User: The target is the anti-sigma F factor antagonist from Bacillota: MEIELKLVRKNLIVRLKGELDHHTASCFREEVEREFEKEIAQNLVLNLGELTFMDSSGLGVILGRYRRITEKGGKVVVTNMQPQVERLYSLSGLQKIIPHYRREEEALRNL

The starting design is this nanobody: EVQLVESGGGLVQAGGSLRLSCAASGSTDNLYHSRWYRQAPGKQRELVASIILNLYIDYVDSVKGRFTISRDNAENTLYLQMNSLKPEDTAVYYCWDREGGLYGRSYWGQGTQVTVSS

Modelled complex:
Amino acid sequence: MEIELKLVRKNLIVRLKGELDHHTASCFREEVEREFEKEIAQNLVLNLGELTFMDSSGLGVILGRYRRITEKGGKVVVTNMQPQVERLYSLSGLQKIIPHYRREEEALRNL
Amino acid sequence: EVQLVESGGGLVQAGGSLRLSCAASGSTDNLYHSRWYRQAPGKQRELVASIILNLYIDYVDSVKGRFTISRDNAENTLYLQMNSLKPEDTAVYYCWDREGGLYGRSYWGQGTQVTVSS
């Protein structure tokens, strides 16, 4: 799994490529936690456009970030999901608490 | 609007158990993220447990294995089963719920006192 990070004002944009599962979830968690420890980022924009696979461990780690970020008054959004990933996301019910958008620009306009 | 009402607090001896309830009323269809907080005298309010979508449950380390959070979606009631209580668990316990969506509102209960005597 490859992770790209970009800070735009208070928004941490995280772009994932590959798979988010029980093998890769801890790497994702650690990278996001390290950036939030700098106390600049408030919101997370999670771009899944190049993520080809996600399982229940991936859903769990996203929920974990959501809990931590909302505890501090921040917001979490997801963007660019491929159809397979979006189907899992919708079945999980995550869209009820973490909205998703087609593109990063759309997400940033809502933050 | 949503109202949250806690119940089940009280005085209990160390080693005992209590079950807290938090009943939600009003426009409750969009509540998917619930928490218990506590605040001891002279201390900051701290997160105790959280539950999201009846799937993702987390606890503060000091209560793991002793406390159990659960939610009855049919009755819109959040629970906290507290076992093996210790004097340091003494606090006012608050339930918290949040609406889904980016700008969902959050709601607090008024709190229920838990006192654990040695």

How does it sit on the target?

Model: All structures and binding effects here are inferred by computation rather than observed. Numbering runs sequentially along each chain, without an antibody scheme.

The binder's CDR2 lies against a target helix, with Ile52 on Leu63 and Tyr66, Tyr56 on Gly60, Leu63 and Gly64, and Asp58 in a salt bridge with Arg67. Its Leu53 reaches the target's Leu94. From CDR1, Tyr32 rests on the target's Lys96 and Ile97, His33 meets Tyr66, and Arg35 hydrogen-bonds to Thr70 beside Glu71. In CDR3, Arg98 hydrogen-bonds to the target's Tyr66, Gly101 pairs backbone to backbone with Lys96, and Leu102 and Tyr103 lie around Lys75 and Asn110.

Each mutation is made on the binder and compared with the parent sequence, meaning the best design so far.

User: What does Tyr56Pro do?

Model: It is expected to hurt, so Tyr56 stays. The tyrosine covers the target's Gly60, Leu63 and Gly64, whereas the proline design has no reliable pose. Glycines leave a flat patch on a helix, which probably suits a broad ring. Proline lacks that reach and also constrains the backbone.

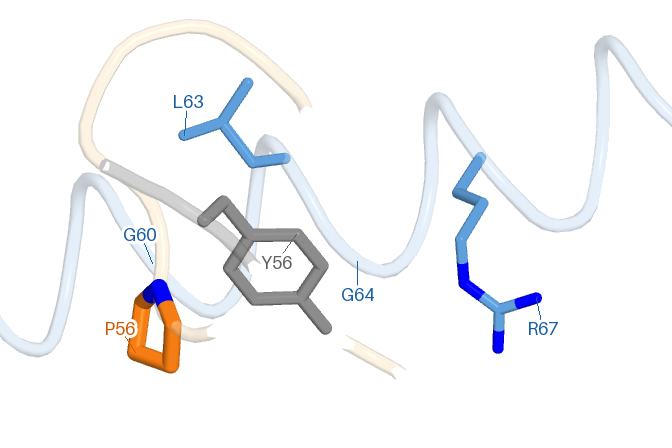
Tyr56Pro overlaid on the parent's pose near Gly60, Leu63, Gly64 and Arg67, with the old side chain gray, the new one orange and target residues blue. In every panel, a dashed line is a polar contact in that particular model; a bond that most other predictions lack is treated as absent in the text.

User: And Ser50Ala?

Model: This design is predicted to bind more tightly and becomes the parent sequence. Serine only grazes the target's Arg67, while alanine packs against it, perhaps because a methyl suits the nonpolar stem of arginine better than a hydroxyl does. The binder's Leu47 also gains contact with the target's Arg67 and Glu71, although CDR3's Leu102 lets go of Lys75.

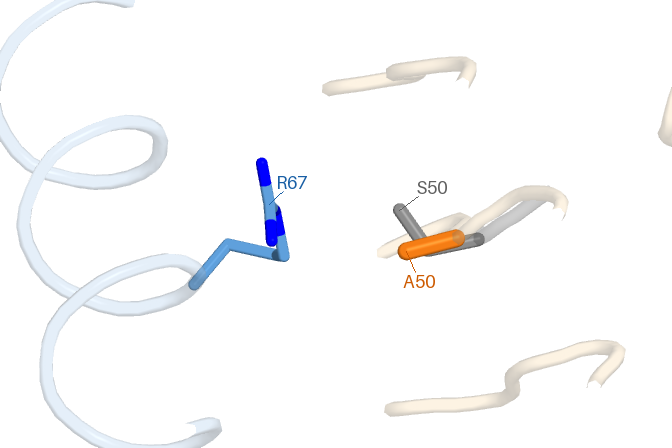
Ser50Ala beside the target's Arg67.

User: How does Tyr56Ile fare?

Model: Much weaker binding is predicted, and it is dropped. In this parent the tyrosine lies across the target's Leu63, Gly64 and Arg67; with isoleucine, the model cannot place the binder with confidence. Taken with proline, this suggests that the site needs the ring's length and flat face as well as nonpolar character.

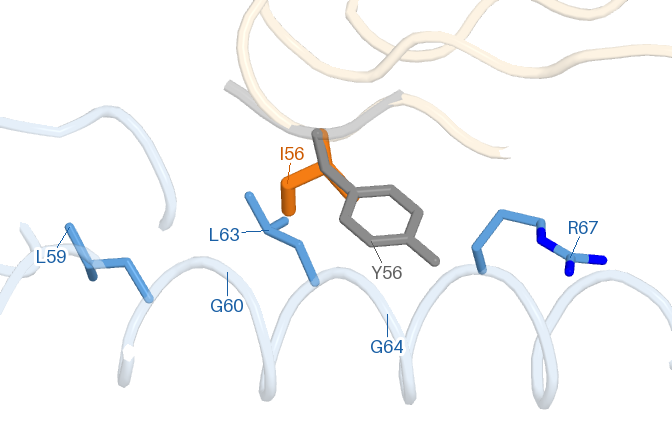
Tyr56Ile overlaid on the parent's pose near the target's Leu63, Gly64 and Arg67.

User: What about Leu55Ile?

Model: Predicted binding is essentially unchanged, so the parent keeps Leu55. Both isomers touch the target's Leu63 and Ser92, and this spot seems indifferent to where the side chain branches.

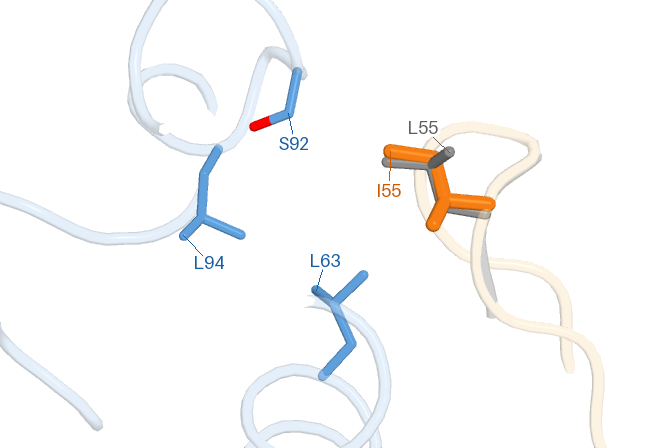
Leu55Ile with the target's Leu63, Ser92 and Leu94.

User: What happens with Asp58Gly?

Model: It is expected to make little difference and is not adopted. The salt bridge to the target's Arg67 disappears, and glycine makes no lasting contact. The binder's Tyr56 picks up a hydrogen bond to that arginine, which may compensate. Salt bridges can also be worth little when water competes for both charges.

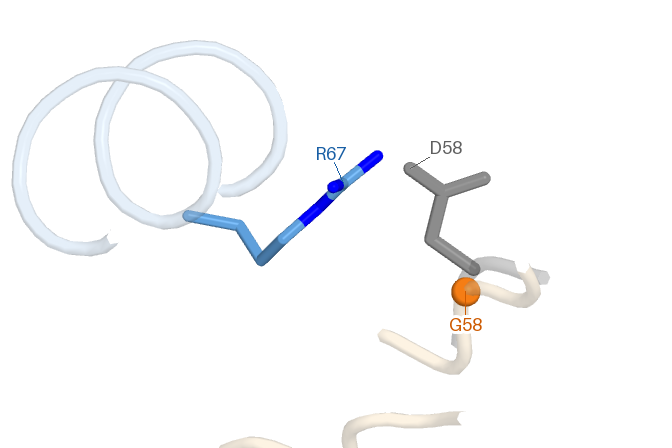
Asp58Gly next to the target's Arg67.

User: And Gly100Tyr, in CDR3?

Model: The prediction is weaker binding, so glycine remains. Tyrosine packs on the target's Lys96 and Ile97, which glycine hardly reaches. Other contacts shift both ways, with the binder's Ala50 and Ile52 losing Arg67 and its Leu47 losing Glu71. The added bulk may disturb the loop and the way the binder sits on the helix.

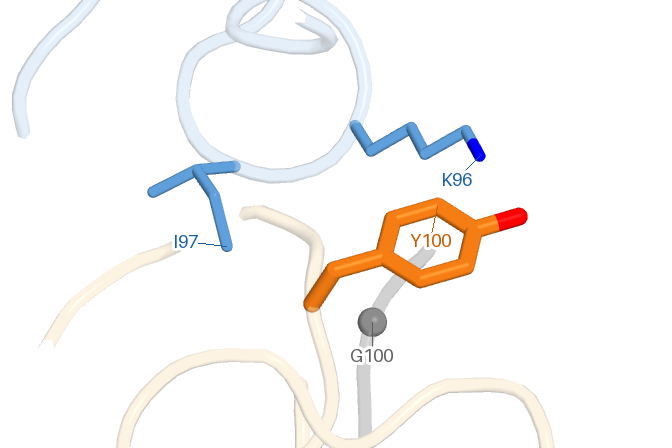
Gly100Tyr beside the target's Lys96 and Ile97.

User: What does Arg35His do?

Model: No real change in binding is predicted, and Arg35 is retained. Arginine hydrogen-bonds to the target's Thr70, whereas the shorter histidine just brushes Arg67. The binder's Leu47 loses its contacts, while its Tyr56 gains a hydrogen bond to Arg67. In this parent, those changes apparently balance.

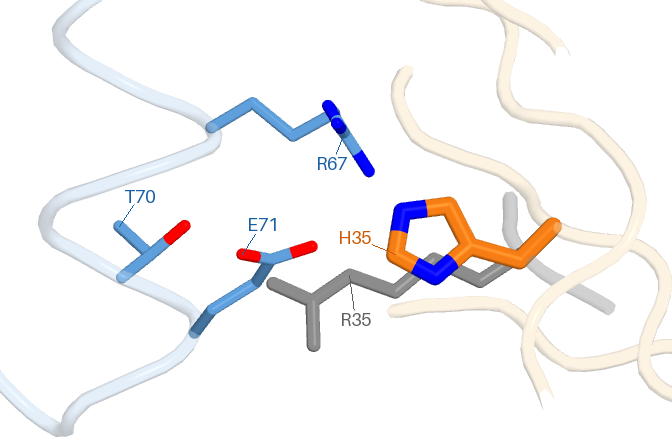
Arg35His near the target's Arg67, Thr70 and Glu71.

User: How about Tyr103Asn?

Model: That mutation is expected to help and is carried forward. Tyrosine packs on the target's Tyr66, Lys75, Val76 and Pro99 and hydrogen-bonds to the Val76 backbone. Asparagine trades all this for a hydrogen bond to Lys75. Meanwhile, the binder's Arg98 regains its bond to Tyr66, and its Leu102 returns to Lys75 while leaving Ile97 and Ile98. A smaller polar residue may let CDR3 settle more comfortably.

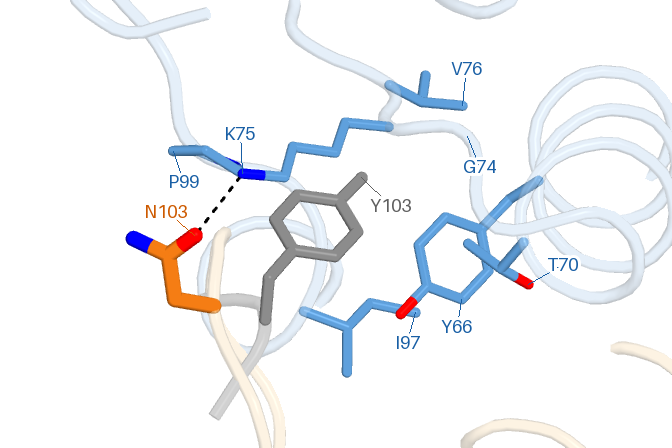
Tyr103Asn among the target's Tyr66, Lys75, Val76 and Pro99.

User: What is the effect of Gly100Asp?

Model: It is expected to hurt badly and is discarded. Glycine sits at the edge of the target's Lys96 and Ile97, and with aspartate no dependable pose emerges, despite the nearby positive charge. Since tyrosine also fares worse here, the loop may need glycine's small size or backbone freedom.

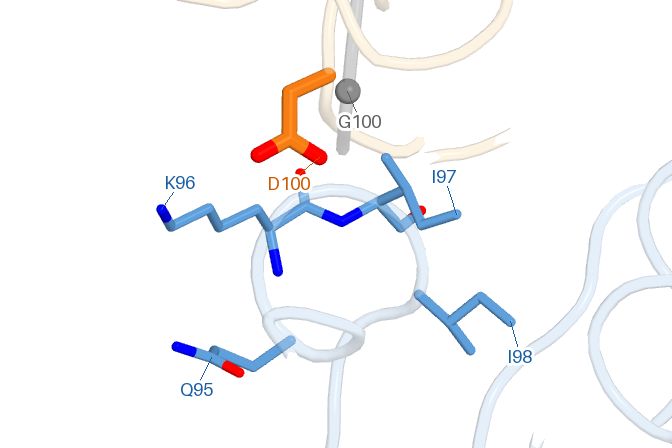
Gly100Asp overlaid on the parent's pose near the target's Lys96 and Ile97.

User: And Ile52Leu?

Model: The design is predicted to bind more weakly, so Ile52 stays. Either residue packs on the target's Leu63 and Tyr66, but with leucine the backbone hydrogen bond between the binder's Gly101 and the target's Lys96 is lost. The altered branching may shift the binder enough to break a bond made by another loop.

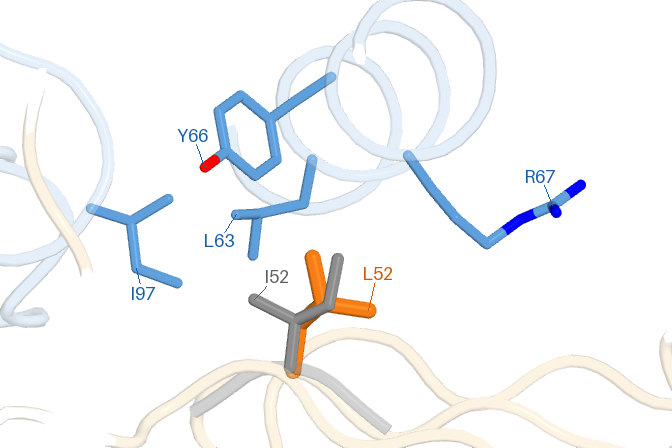
Ile52Leu with the target's Leu63, Tyr66, Arg67 and Ile97.

User: What does His33Asp do?

Model: Tighter binding is predicted, making this the new parent sequence. Histidine leans on the target's Tyr66 and Arg67, while aspartate accepts a hydrogen bond from Tyr66. The binder's Arg35 now packs on Arg67 too. A carboxylate is a good partner for a tyrosine hydroxyl, and its charge plausibly suits a spot near arginines from both chains.

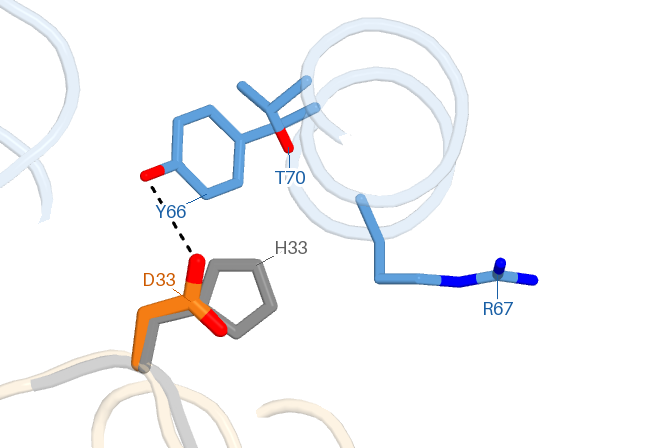
His33Asp near the target's Tyr66, Arg67 and Thr70.

User: What does Arg35His do in this parent?

Model: Here it is expected to hurt a great deal, so arginine is kept. Arg35 now packs on the target's Arg67, hydrogen-bonds to Thr70 and forms a salt bridge with Glu71. Histidine manages only a light touch on Arg67, and the bond from the binder's Asp33 to Tyr66 vanishes as well. Arginine seems to support more of the interface than before, which could explain why a previously neutral mutation becomes costly.

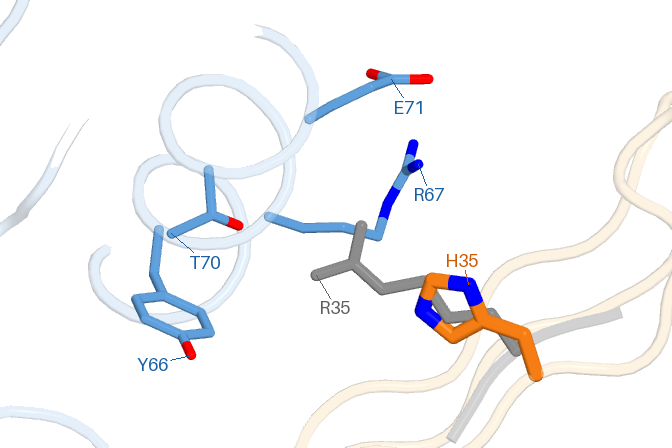
Arg35His with the target's Tyr66, Arg67, Thr70 and Glu71.

User: How does Leu53Ala fare?

Model: It is predicted to weaken binding and is left out. Leucine fits against the target's Gly93, Leu94 and Ile97, but alanine only skims Leu63, Leu94 and Ile97. A methyl group probably leaves this hydrophobic patch underfilled.

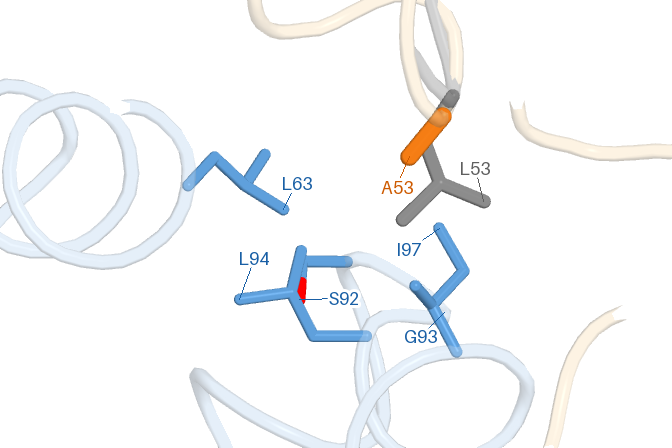
Leu53Ala near the target's Leu63, Gly93, Leu94 and Ile97.

User: What about Arg35Gly?

Model: A large loss of binding is predicted, and the parent stands. Glycine removes the side chain that reaches the target's Arg67, Thr70 and Glu71, and the design has no trustworthy pose. The extra backbone flexibility might contribute, though that cannot be separated from the missing contacts.

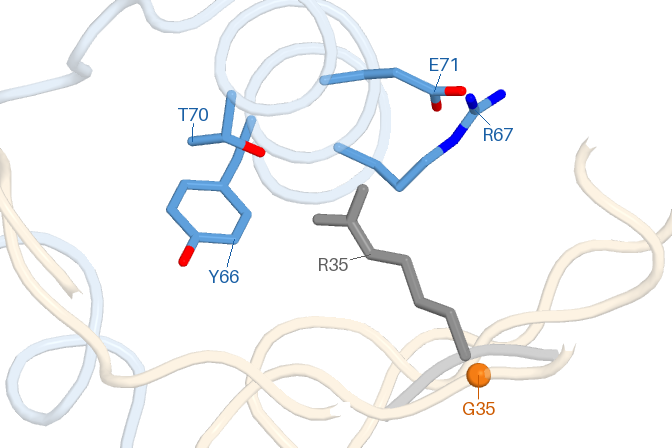
Arg35Gly overlaid on the parent's pose near the target's Tyr66, Arg67, Thr70 and Glu71.

User: And Arg35Asn?

Model: This design is predicted to bind far more weakly and is set aside. Asparagine makes only glancing contact with the target's Arg67, losing the bonds to Thr70 and Glu71. As with histidine, the binder's Asp33 no longer bonds to Tyr66. Polarity alone seems insufficient in this parent; arginine's length and positive charge are the likely requirements.

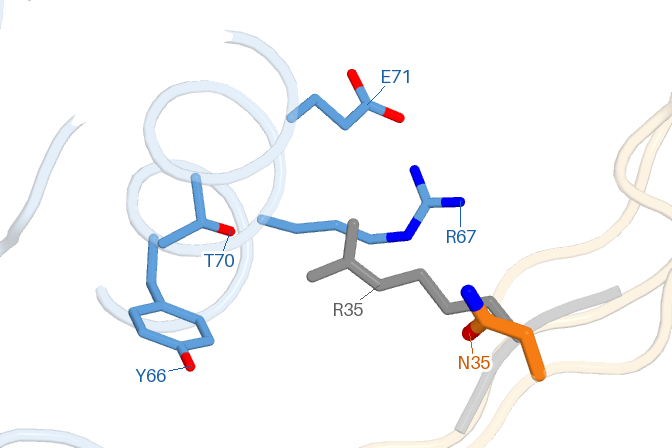
Arg35Asn beside the target's Tyr66, Arg67, Thr70 and Glu71.

User: What happens with Arg98Lys?

Model: Binding is expected to stay about the same, so Arg98 remains. Lysine keeps the charge but gives up the hydrogen bond to the target's Tyr66, scarcely reaching it. That bond appears dispensable, perhaps because the binder's Asp33 also engages this tyrosine.

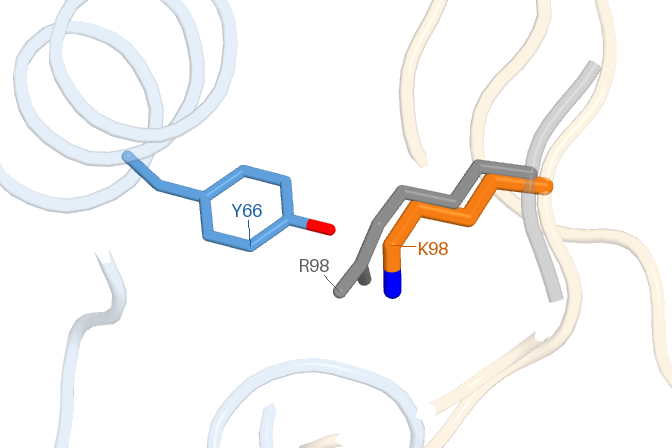
Arg98Lys next to the target's Tyr66.

User: How about Leu53Tyr?

Model: It is expected to hurt, and leucine is retained. Tyrosine still packs on the target's Gly93 and Ile97 but loses Leu94, and a new backbone bond from the binder's Gly101 to Ile97 does not make up the difference. Alanine also loses its packing on Leu94, so a medium-sized aliphatic side chain seems to fit best.

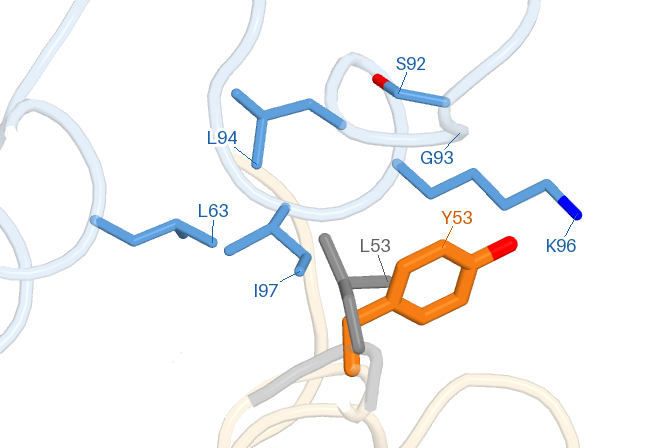
Leu53Tyr with the target's Gly93, Leu94 and Ile97.

User: And Tyr32Phe?

Model: The predicted effect is negligible, and the parent keeps Tyr32. Both rings rest on the target's Lys96 and Ile97, suggesting that the hydroxyl adds little.

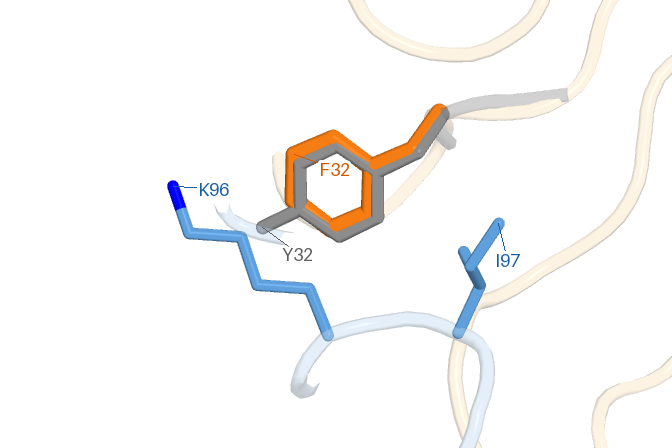
Tyr32Phe against the target's Lys96 and Ile97.

User: What does Leu55Ile do in the current parent?

Model: Once again, predicted binding hardly moves, so it is not taken up. Isoleucine preserves leucine's contacts with the target's Leu63 and Ser92. The binder's Leu53 additionally reaches Leu63, with no evident benefit.

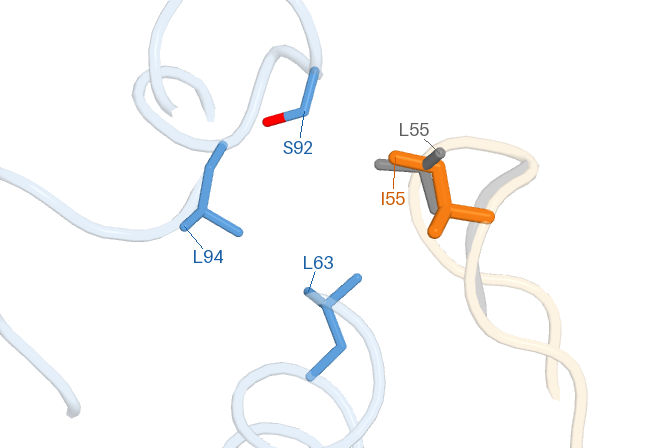
Leu55Ile near the target's Leu63, Ser92 and Leu94.

User: Which design is best overall?

Model: The one combining Ser50Ala, Tyr103Asn and His33Asp is predicted to bind far more tightly than the start, with a confidently modelled interface. Its sequence is: EVQLVESGGGLVQAGGSLRLSCAASGSTDNLYDSRWYRQAPGKQRELVAAIILNLYIDYVDSVKGRFTISRDNAENTLYLQMNSLKPEDTAVYYCWDREGGLNGRSYWGQGTQVTVSS

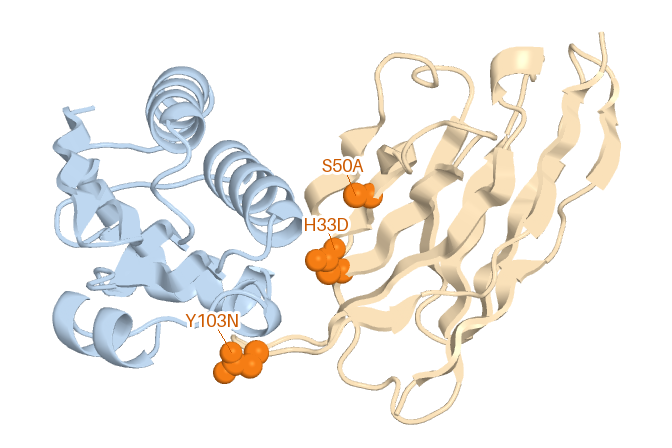
The whole final complex, with the target pale blue, the binder pale orange and the side chains that differ from the start as orange spheres.

User: So what does this target want from a binder?

Model: The predictions favor close packing along the target helix from Leu63 to Glu71, together with cover for the hydrophobic patch at Leu94 and Ile97. In the binder's CDR2, that means a small nonpolar Ala50 near Arg67, a beta-branched Ile52 against Tyr66, a medium aliphatic Leu53 on the patch, and the broad ring of Tyr56 over Leu63 and Gly64.

They also favor well-placed polar groups on the binder: Asp33 for the target's Tyr66, the long, positive Arg35 for Thr70 and Glu71, and a compact Asn103 for Lys75. Glycine is preferred at binder position 100, next to the backbone bond with the target's Lys96. There is more latitude at binder positions 32, 55, 58 and 98, where the mutations tried are neutral.

The changes to avoid, on these predictions, are replacing the ring at 56 with proline or isoleucine, shrinking or enlarging Leu53, swapping Ile52 for leucine, putting tyrosine or aspartate at 100, and shortening Arg35 once Asp33 and Asn103 are in place.